Substitutions in a nanobody against a YbjN domain protein

The target is a YbjN domain-containing protein from Actinomycetota.

Target sequence: MREVLETRIDAWLEDPESDVEYAEELEGRWAVRMKQETRDATTVWFAPGTRSLSYEAYVLPVPEGSTSVYEQALIRNSRSWRAFFALDGEGGLVLRGRLAASQVNHEELDRVLGEIYDMVEVAFRSLVHAAFSSREKSV

Starting nanobody (VHH): EVQLVESGGGQVETGGSLRLSCQASGSTSGVNAYAWFRQRPGKEREFVATIFIKDEIPTYGSSVKGRFTISRDNAKSTVYLQMNSLKPEDTAVYYCYALRNGKESWGQGTQVTVSS

Predicted complex (target, then binder):
């Protein structure tokens, strides 16, 4: 699993068609940063465990009571396959998921990165608006 | 909680530059993000830029991407917005914002006026 992940990350970095612009290993976890259009970049953290590969990407911090953010996230989750919006317990909204170790291959890693890319591209501006745009809070 | 004080607003000609500062004080430990928002005349408040403490990757609204830069000086608890290539449509009240464990804090705002 770890070797498959490392090999695929190296291939992303070498591919001129890839949105991946930077990657770094930190204490057994890999940060993979990809360029996006709706915002500068998204960093996906990959954490190999014994039986699974976990991944997470931070999306945005969420004010208390942001029911529109939660509703949007839940609706979008109904269409996702590999990455799901979740609250991180620290005031943030993240995209996270995991693959069983037996399912980790280059194609599945591409699909994980691609789904996270797409979900952020489609949702980020709407989520920012839902979280922060309030005529009542402008006072 | 978190208190925010903006400075650096003012009047500048089209094509000019301006740097906004936001001094954060109070319970700044645990802040998840700092951001800048603006309210243009006759418009709703809109997102300008944010920097997430967790990954320190800045994010920009489409109308300012490539012209504005958000940055942070952690030691001074200060957030900056460098505004370059300013246009009349950048005229707005600019607000500093902090989000800490779901709780929002807003500054009072600073006026930026870009003349033709």
């Amino acid at each position: 699993m770890r070797e498959v992940l490392e090999t695929r990350i190296d291939a992303w970095l070498e591919d001129p068609e890839s949105d991946v612009e930077y990657a770094e290993e930190l204490e057994g976890r890999w940060a993979v940063r990809m360029k996006q259009e709706t915002r500068d970049a998204t960093t996906v953290w990959f954490a190999p465990g014994t039986r699974s590969l976990s991944y997470e990407a931070y999306v945005l911090p969420v004010p208390e009571g942001s029911t529109s953010v939660y509703e949007q996230a839940l609706i979008r989750n109904s269409r996702s396959w590999r990455a799901f919006f979740a609250l991180d317990g620290e005031g943030g909204l993240v995209l996270r998921g995991r693959l069983a170790a037996s399912q980790v291959n280059h194609e599945e890693l591409d699909r994980v990165l691609g789904e996270i890319y797409d979900m952020v591209e489609v949702a980020f501006r709407s989520l920012v608006h839902a979280a922060f745009s309030s005529r009542e809070k402008s006072v | 909680e978190v208190q925010l004080v903006e400075s650096g607003g003012g009047q500048v000609e089209t094509g000019g530059s301006l740097r906004l500062s936001c001094q954060a004080s109070g319970s700044t430990s645990g802040v998840n993000a700092y951001a800048w928002f603006r309210q243009r005349p006759g418009k709703e408040r809109e997102f300008v830029a944010t920097i997430f403490i967790k990954d320190e990757i800045p994010t920009y609204g489409s109308s300012v991407k490539g012209r504005f830069t958000i940055s942070r000086d952690n030691a001074k608890s200060t957030v900056y917005l460098q505004m370059n290539s300013l246009k009349p449509e950048d005229t707005a009240v600019y607000y500093c914002y902090a989000l800490r464990n779901g709780k929002e804090s807003w500054g009072q705002g600073t006026q930026v006026t870009v003349s033709s």

The site on the target spans a strand carrying Tyr58 to Pro61, a helical face with Phe124, Val128 and Phe132, and loops bearing Arg39, Asp40, Glu64, Asp88 and Glu90. Numbering runs sequentially along each chain and follows no antibody scheme. All structures and binding outcomes here come from prediction; none is measured. Each step alters the baseline, the best nanobody so far, and residues belong to the nanobody unless assigned to the target.

Step 1. Suppose L99W replaces the CDR3 leucine resting on target Pro61, Val62 and Pro63. What happens to binding?

Result: Predicted binding falls sharply, and the substitution is dropped. No reliable complex emerges. Tryptophan is probably too bulky for the space leucine fills.

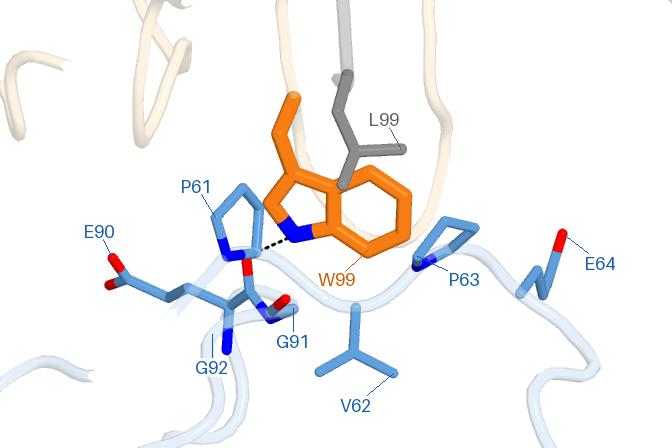
L99W near target Pro61, Val62 and Pro63, with the old side chain gray, the new one orange and target residues blue. Dashes in these pictures mark polar contacts in a single prediction; the text counts only contacts that most of the models share.

Step 2. Gly102 in CDR3 shares a backbone hydrogen bond with target Glu64. True or false: G102F would favor binding?

Result: False; it is predicted to disfavor binding, so the baseline stands. The variant's placement is uncertain. A large hydrophobic ring may be a poor neighbor for this acidic loop.

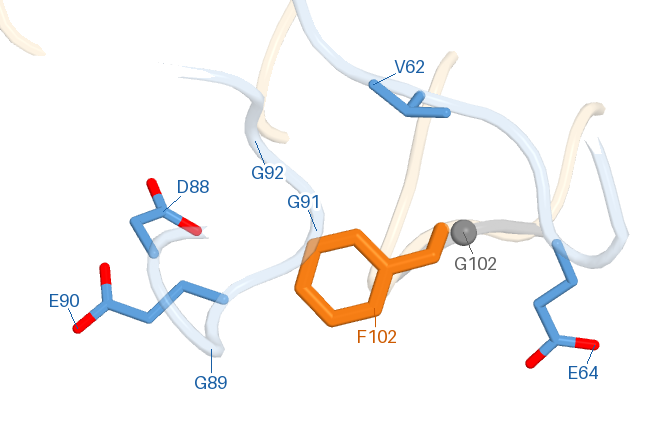
G102F overlaid on the earlier pose, near target Glu64, Asp88 and Glu90.

Step 3. G102I replaces the same glycine, bonded to target Glu64. Does this variant bind less well than the baseline?

Result: Yes, less well by prediction, and it is set aside. The nanobody docks differently, with Ile102 against target Tyr58. A branched, nonpolar side chain may disturb the backbone's approach to the acidic loop.

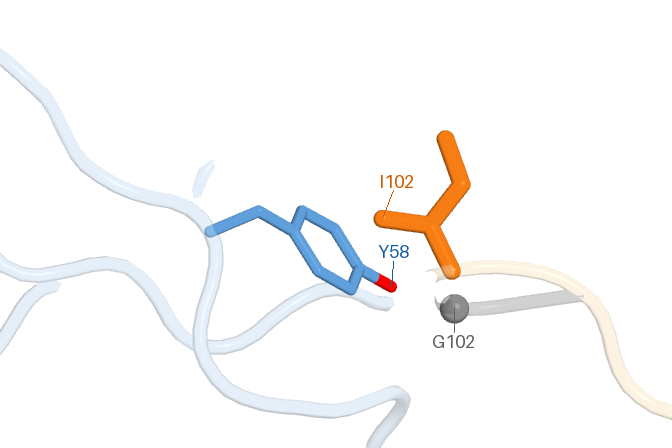
G102I and target Tyr58, with the old binder superposed on the new pose.

Step 4. Lys54 in CDR2 forms a salt bridge with target Glu56 and lies against target Tyr58, while Lys103 has no steady partner. Is K54R/K103G predicted to be the better binder?

Result: Yes, predicted far better, and it becomes the baseline. Arg54 stays on target Tyr58 but now pairs with target Asp88, and Gly103 makes no consistent contact. Phe52 gains target Phe132 and Asp55 gains target Tyr58, although CDR1 loses contacts. Arginine's longer reach and flat charged group plausibly let it engage both ring and carboxylate, but neither substitution is tested alone.

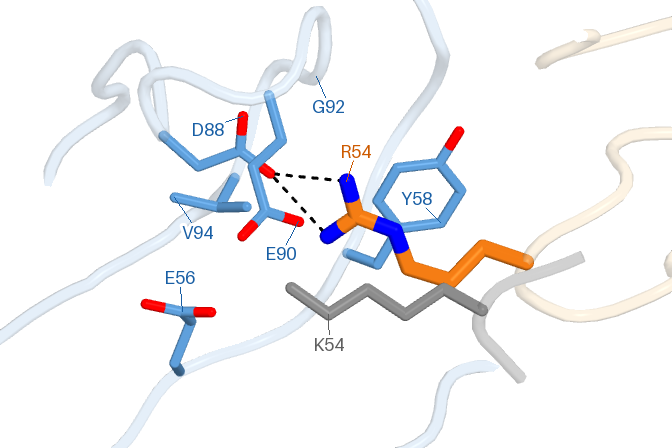
K54R among target Glu56, Tyr58 and Asp88.

Step 5. Phe52 nestles among target Tyr58, Leu60, Pro61, Phe124 and Phe132. Ile57 meets target Arg39 and Ala41, Pro58 meets target Asp40, and Gly102 now only grazes target Glu64. Could F52I/I57V/P58Y/G102F give a tighter hold?

Result: No, the modelled hold is looser, and the baseline stays. Ile52 loses target Tyr58 and Phe132, Val57 keeps only target Arg39, and the two new rings make scant contact. Reduced packing at position 52 may contribute, though the effects cannot be separated.

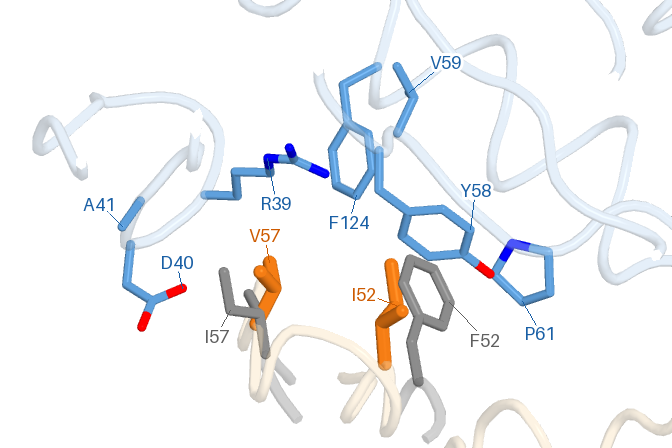
F52I/I57V with target Arg39, Tyr58, Pro61 and Phe124.

Step 6. Ile57 rests on target Arg39 and Ala41. Tyr97 lies against target Phe132 and Arg135, hydrogen bonding to the latter. Does I57E/Y97N raise binding?

Result: It doesn't; it lowers predicted binding and is discarded. In a different pose, Glu57 forms a salt bridge with target Arg125 while Asn97 hardly reaches target Phe132. The new charge pair apparently cannot repay the lost packing.

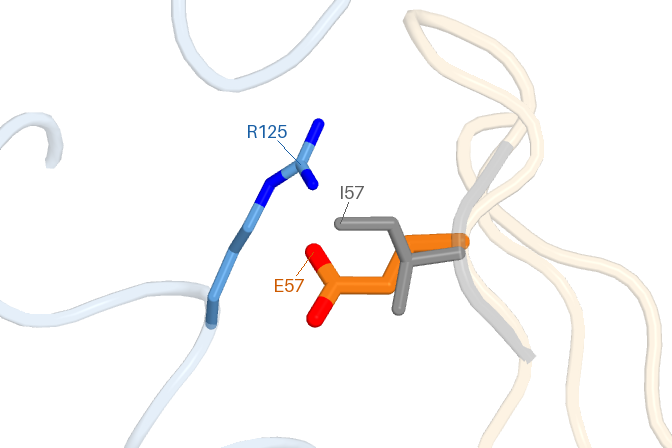
I57E and target Arg125, with the old binder superposed on the new pose.

Step 7. Suppose F52D replaces the ring lying among target Tyr58, Leu60, Pro61, Phe124 and Phe132. What happens to binding?

Result: Computed binding decreases greatly, so Phe52 stays. Asp52 touches and hydrogen bonds to target Tyr58 but loses the rest of the cluster. This single substitution shows that the position matters, probably because a short carboxylate cannot cover a hydrophobic patch and is costly to strip of water.

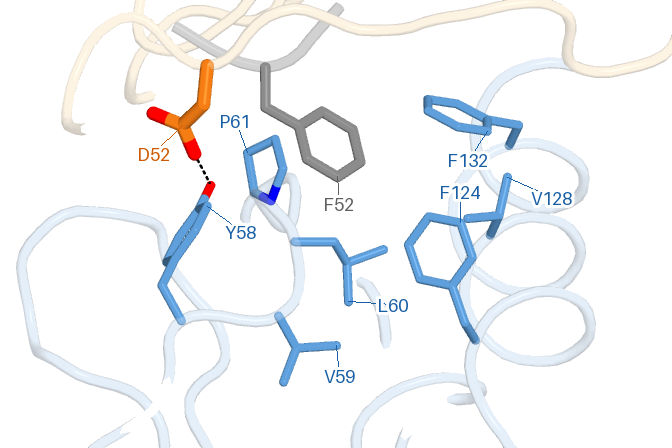
F52D with target Tyr58, Leu60, Pro61, Phe124 and Phe132.

Step 8. Phe52 covers that same patch, and Arg54 engages target Tyr58 and Asp88. True or false: F52I/R54G would favor binding?

Result: False; it is expected to disfavor binding strongly and is not kept. The nanobody takes another pose, with Ile52 on target Arg39, Phe124 and Arg125 and Gly54 brushing the loop around target Arg39. Removing both ring and salt bridge likely leaves CDR2 without its usual anchors.

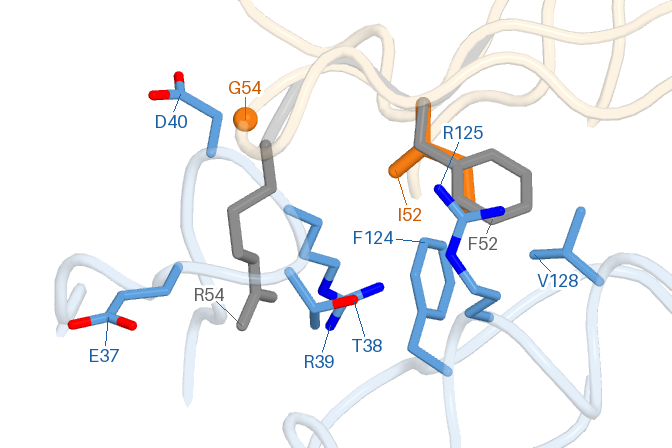
F52I/R54G near target Arg39, Phe124 and Arg125, with the old binder superposed on the new pose.

Step 9. Ala33 skims target Pro61, and Thr50 skims target Phe132. Pro58 sits on target Asp40, and Tyr97 on target Phe132 and Arg135. Does A33T/T50S/P58E/Y97N bind less well than the baseline?

Result: Yes, far less well by prediction, and the baseline holds. With no dependable pose, the cause is uncertain. Losing the tyrosine ring and placing an acid beside target Asp40 are both candidates.

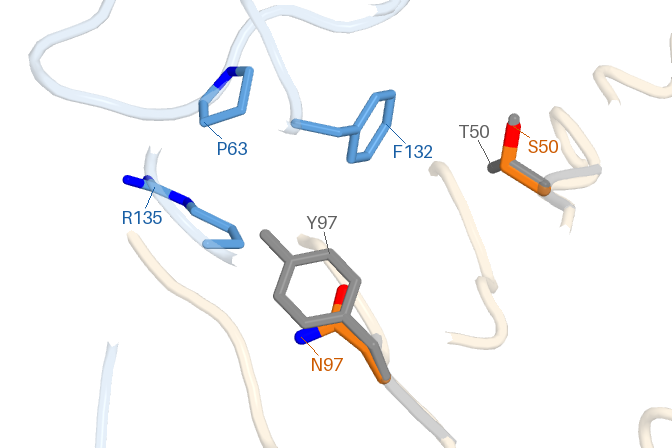
T50S/Y97N overlaid on the earlier pose, near target Pro63, Phe132 and Arg135.

Step 10. Phe52 occupies the target's hydrophobic patch, Ile57 meets target Arg39 and Ala41, Tyr97 meets target Phe132 and Arg135, and Leu99 meets target Pro61 and Pro63. Is F52L/I57G/Y97R/L99E predicted to be the better binder?

Result: No, predicted far worse, and it is dropped. No convincing arrangement appears. Each substitution shrinks or charges a packing side chain, which together probably strips away much of the nonpolar interface.

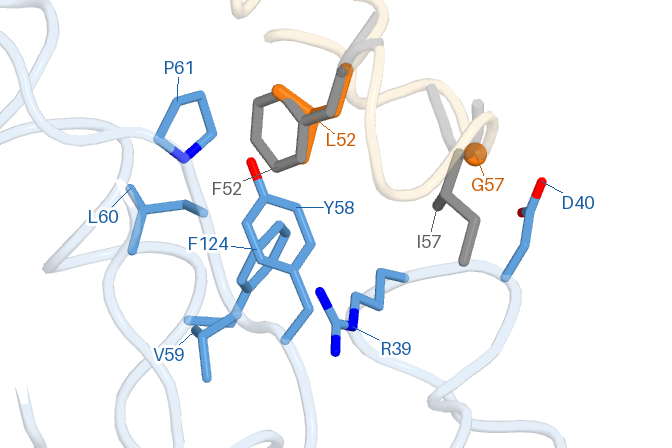
F52L/I57G overlaid on the earlier pose, near target Arg39, Leu60, Pro61 and Phe124.

Step 11. Asn32 lightly touches target Pro61, Glu90 and Gly91, Ala33 grazes target Pro61, and Gly102 grazes target Glu64. Phe52 sits in the hydrophobic patch. Could N32D/A33D/F52Y/G102E tighten the hold?

Result: No, the predicted hold is much looser, and nothing carries forward. The variant cannot be placed reliably. The added acids may be repelled by the target's acidic loops, and tyrosine's hydroxyl may suit the patch poorly.

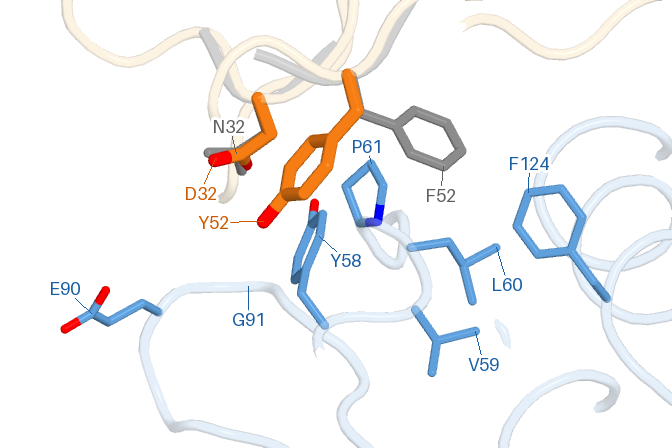
N32D/F52Y overlaid on the earlier pose, near target Pro61, Glu90 and Phe124.

Step 12. Pro58 in CDR2 leans on target Asp40. Does P58I raise binding?

Result: It does, by prediction, and joins the baseline. Ile58 has no steady target contact, so its own contacts do not explain the gain. Elsewhere, Asn32 regains a hydrogen bond to the backbone of target Glu90 and Ala33 returns to target Pro61, while Tyr97 loses its hydrogen bond to target Arg135. Removing proline's constraint may let the nanobody settle more comfortably.

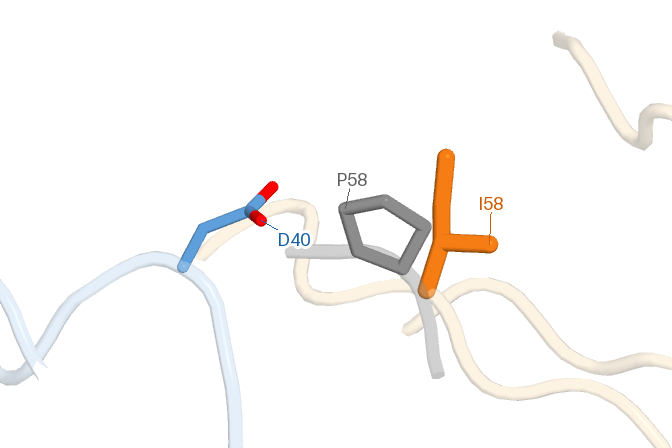
P58I beside target Asp40.

Step 13. Thr50 brushes target Phe132, and Phe52 covers target Leu60, Pro61, Phe124 and Phe132. Tyr97 rests on target Phe132 and Arg135, and Glu104 forms a salt bridge with that arginine. What happens to binding with T50N/F52Y/Y97D/E104K?

Result: Predicted binding drops steeply, leaving the baseline unchanged. There is no trustworthy pose to inspect. Likely causes are added polarity around target Phe132 and a lysine facing the positive target Arg135.

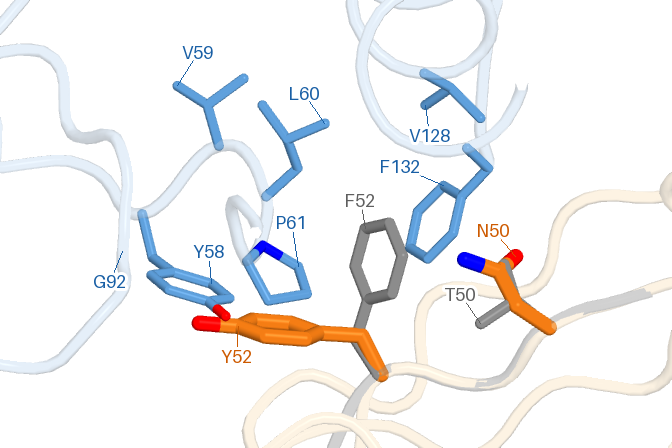
T50N/F52Y overlaid on the earlier pose, near target Leu60, Pro61 and Phe132.

Step 14. Asn32 hydrogen bonds to the backbone of target Glu90, a residue Asn101 also touches. Ile57 meets target Arg39 and Phe124, and Gly102 skims target Glu64. True or false: N32K/I57V/N101P/G102R would favor binding?

Result: True; predicted binding improves, and all four substitutions enter the baseline. Arg102 forms a salt bridge with target Glu64, whose backbone hydrogen bonds to that of Pro101. Lys32 lies on target Pro61, Val57 keeps target Arg39, and Ile58 gains backbone hydrogen bonds with target Asp40. Complementary charge may explain why position 102 accepts arginine where hydrophobic residues fared poorly, but the credit belongs to the set.

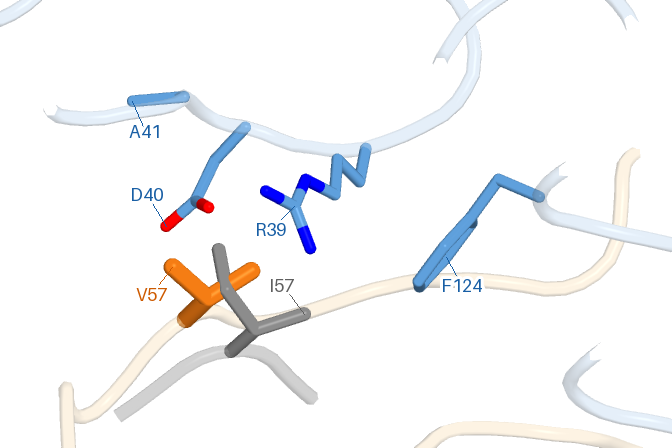
I57V with target Arg39, Asp40, Ala41 and Phe124.

Step 15. Phe52 contacts target Leu60, Pro61 and Phe124, and Arg54 engages target Tyr58 and Asp88. Ile58 bonds through its backbone to target Asp40, while Arg100 just reaches target Pro63. Does F52H/R54K/I58F/R100G bind less well than the baseline?

Result: Yes, its computed binding is far weaker, and it is rejected. In a different pose, His52 meets target Tyr58, Lys54 touches target Glu90, Phe58 only brushes the target, and Gly100 has no steady partner. Losing CDR2's hydrophobic patch, salt bridge and backbone bonds together probably accounts for the drop.

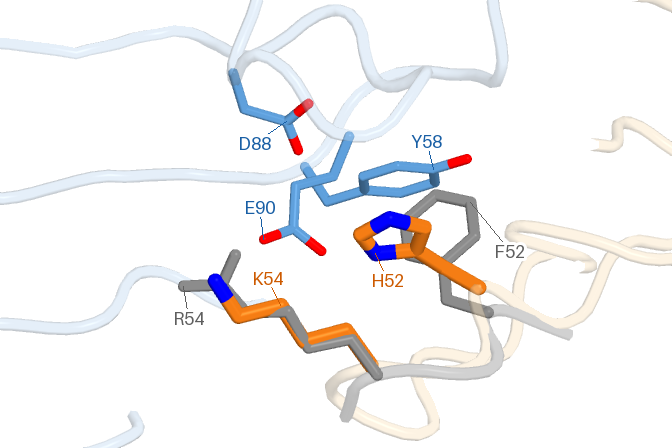
F52H/R54K near target Tyr58, Asp88 and Glu90, with the old binder superposed on the new pose.

Step 16. Thr59 lies against target Arg39 and Phe124. Is T59P predicted to be the better binder?

Result: No, predicted far worse, so threonine stays. The pose shifts, putting Pro59 on target Phe124 and Val128. Ile58 loses its bonds to target Asp40, and Asp55 leaves target Tyr58. Proline restricts backbone angles and lacks an amide hydrogen, so it likely distorts this stretch of CDR2.

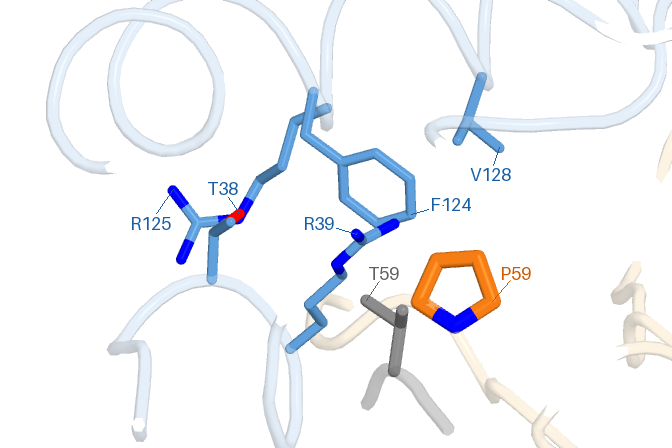
T59P with target Arg39, Phe124 and Val128.

Step 17. Lys32 rests on target Pro61. Arg54 and Asp55 both touch target Tyr58, with Arg54 also bridging to target Asp88, and Glu104 grazes target Phe132 and Ser133. Could K32I/R54F/D55L/E104H give a tighter hold?

Result: No, the modelled hold is far looser, and the baseline remains. No clear docking arrangement emerges. Phenylalanine cannot replace the salt bridge at position 54, which is one plausible cause among the four changes.

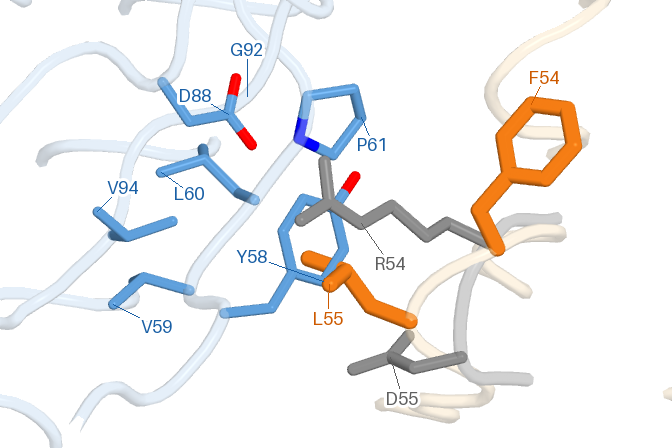
R54F/D55L overlaid on the earlier pose, near target Tyr58 and Asp88.

The best design is the one from step 14. It carries N32K/K54R/I57V/P58I/N101P/G102R/K103G and is predicted to bind far better than the start, with a confidently modelled interface.

Final sequence: EVQLVESGGGQVETGGSLRLSCQASGSTSGVKAYAWFRQRPGKEREFVATIFIRDEVITYGSSVKGRFTISRDNAKSTVYLQMNSLKPEDTAVYYCYALRPRGESWGQGTQVTVSS

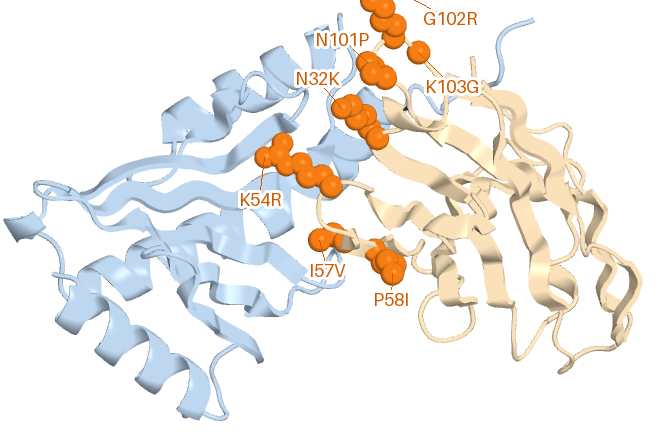
The final complex, with the target pale blue, the nanobody pale orange and side chains that differ from the start as orange spheres.

For this target, the predictions favor a hydrophobic center with positive charge at its rim. At the center, Phe52 covers target Leu60, Pro61 and Phe124, Leu99 fits against target Pro61 and Pro63, and Phe37 and Tyr97 meet target Phe132. At the rim, Arg54 pairs with target Asp88 and Arg102 with target Glu64, though each arginine arrives alongside other substitutions. Near target Asp40, the predictions favor a backbone free to hydrogen bond, with isoleucine at 58 and threonine at 59.

Single substitutions argue against aspartate at 52, tryptophan at 99, large hydrophobic residues at 102 and proline at 58 or 59. Combined substitutions suggest, less firmly, avoiding other replacements of Phe52, the loss of Tyr97 or Arg54, and new acids facing the target's acidic loops.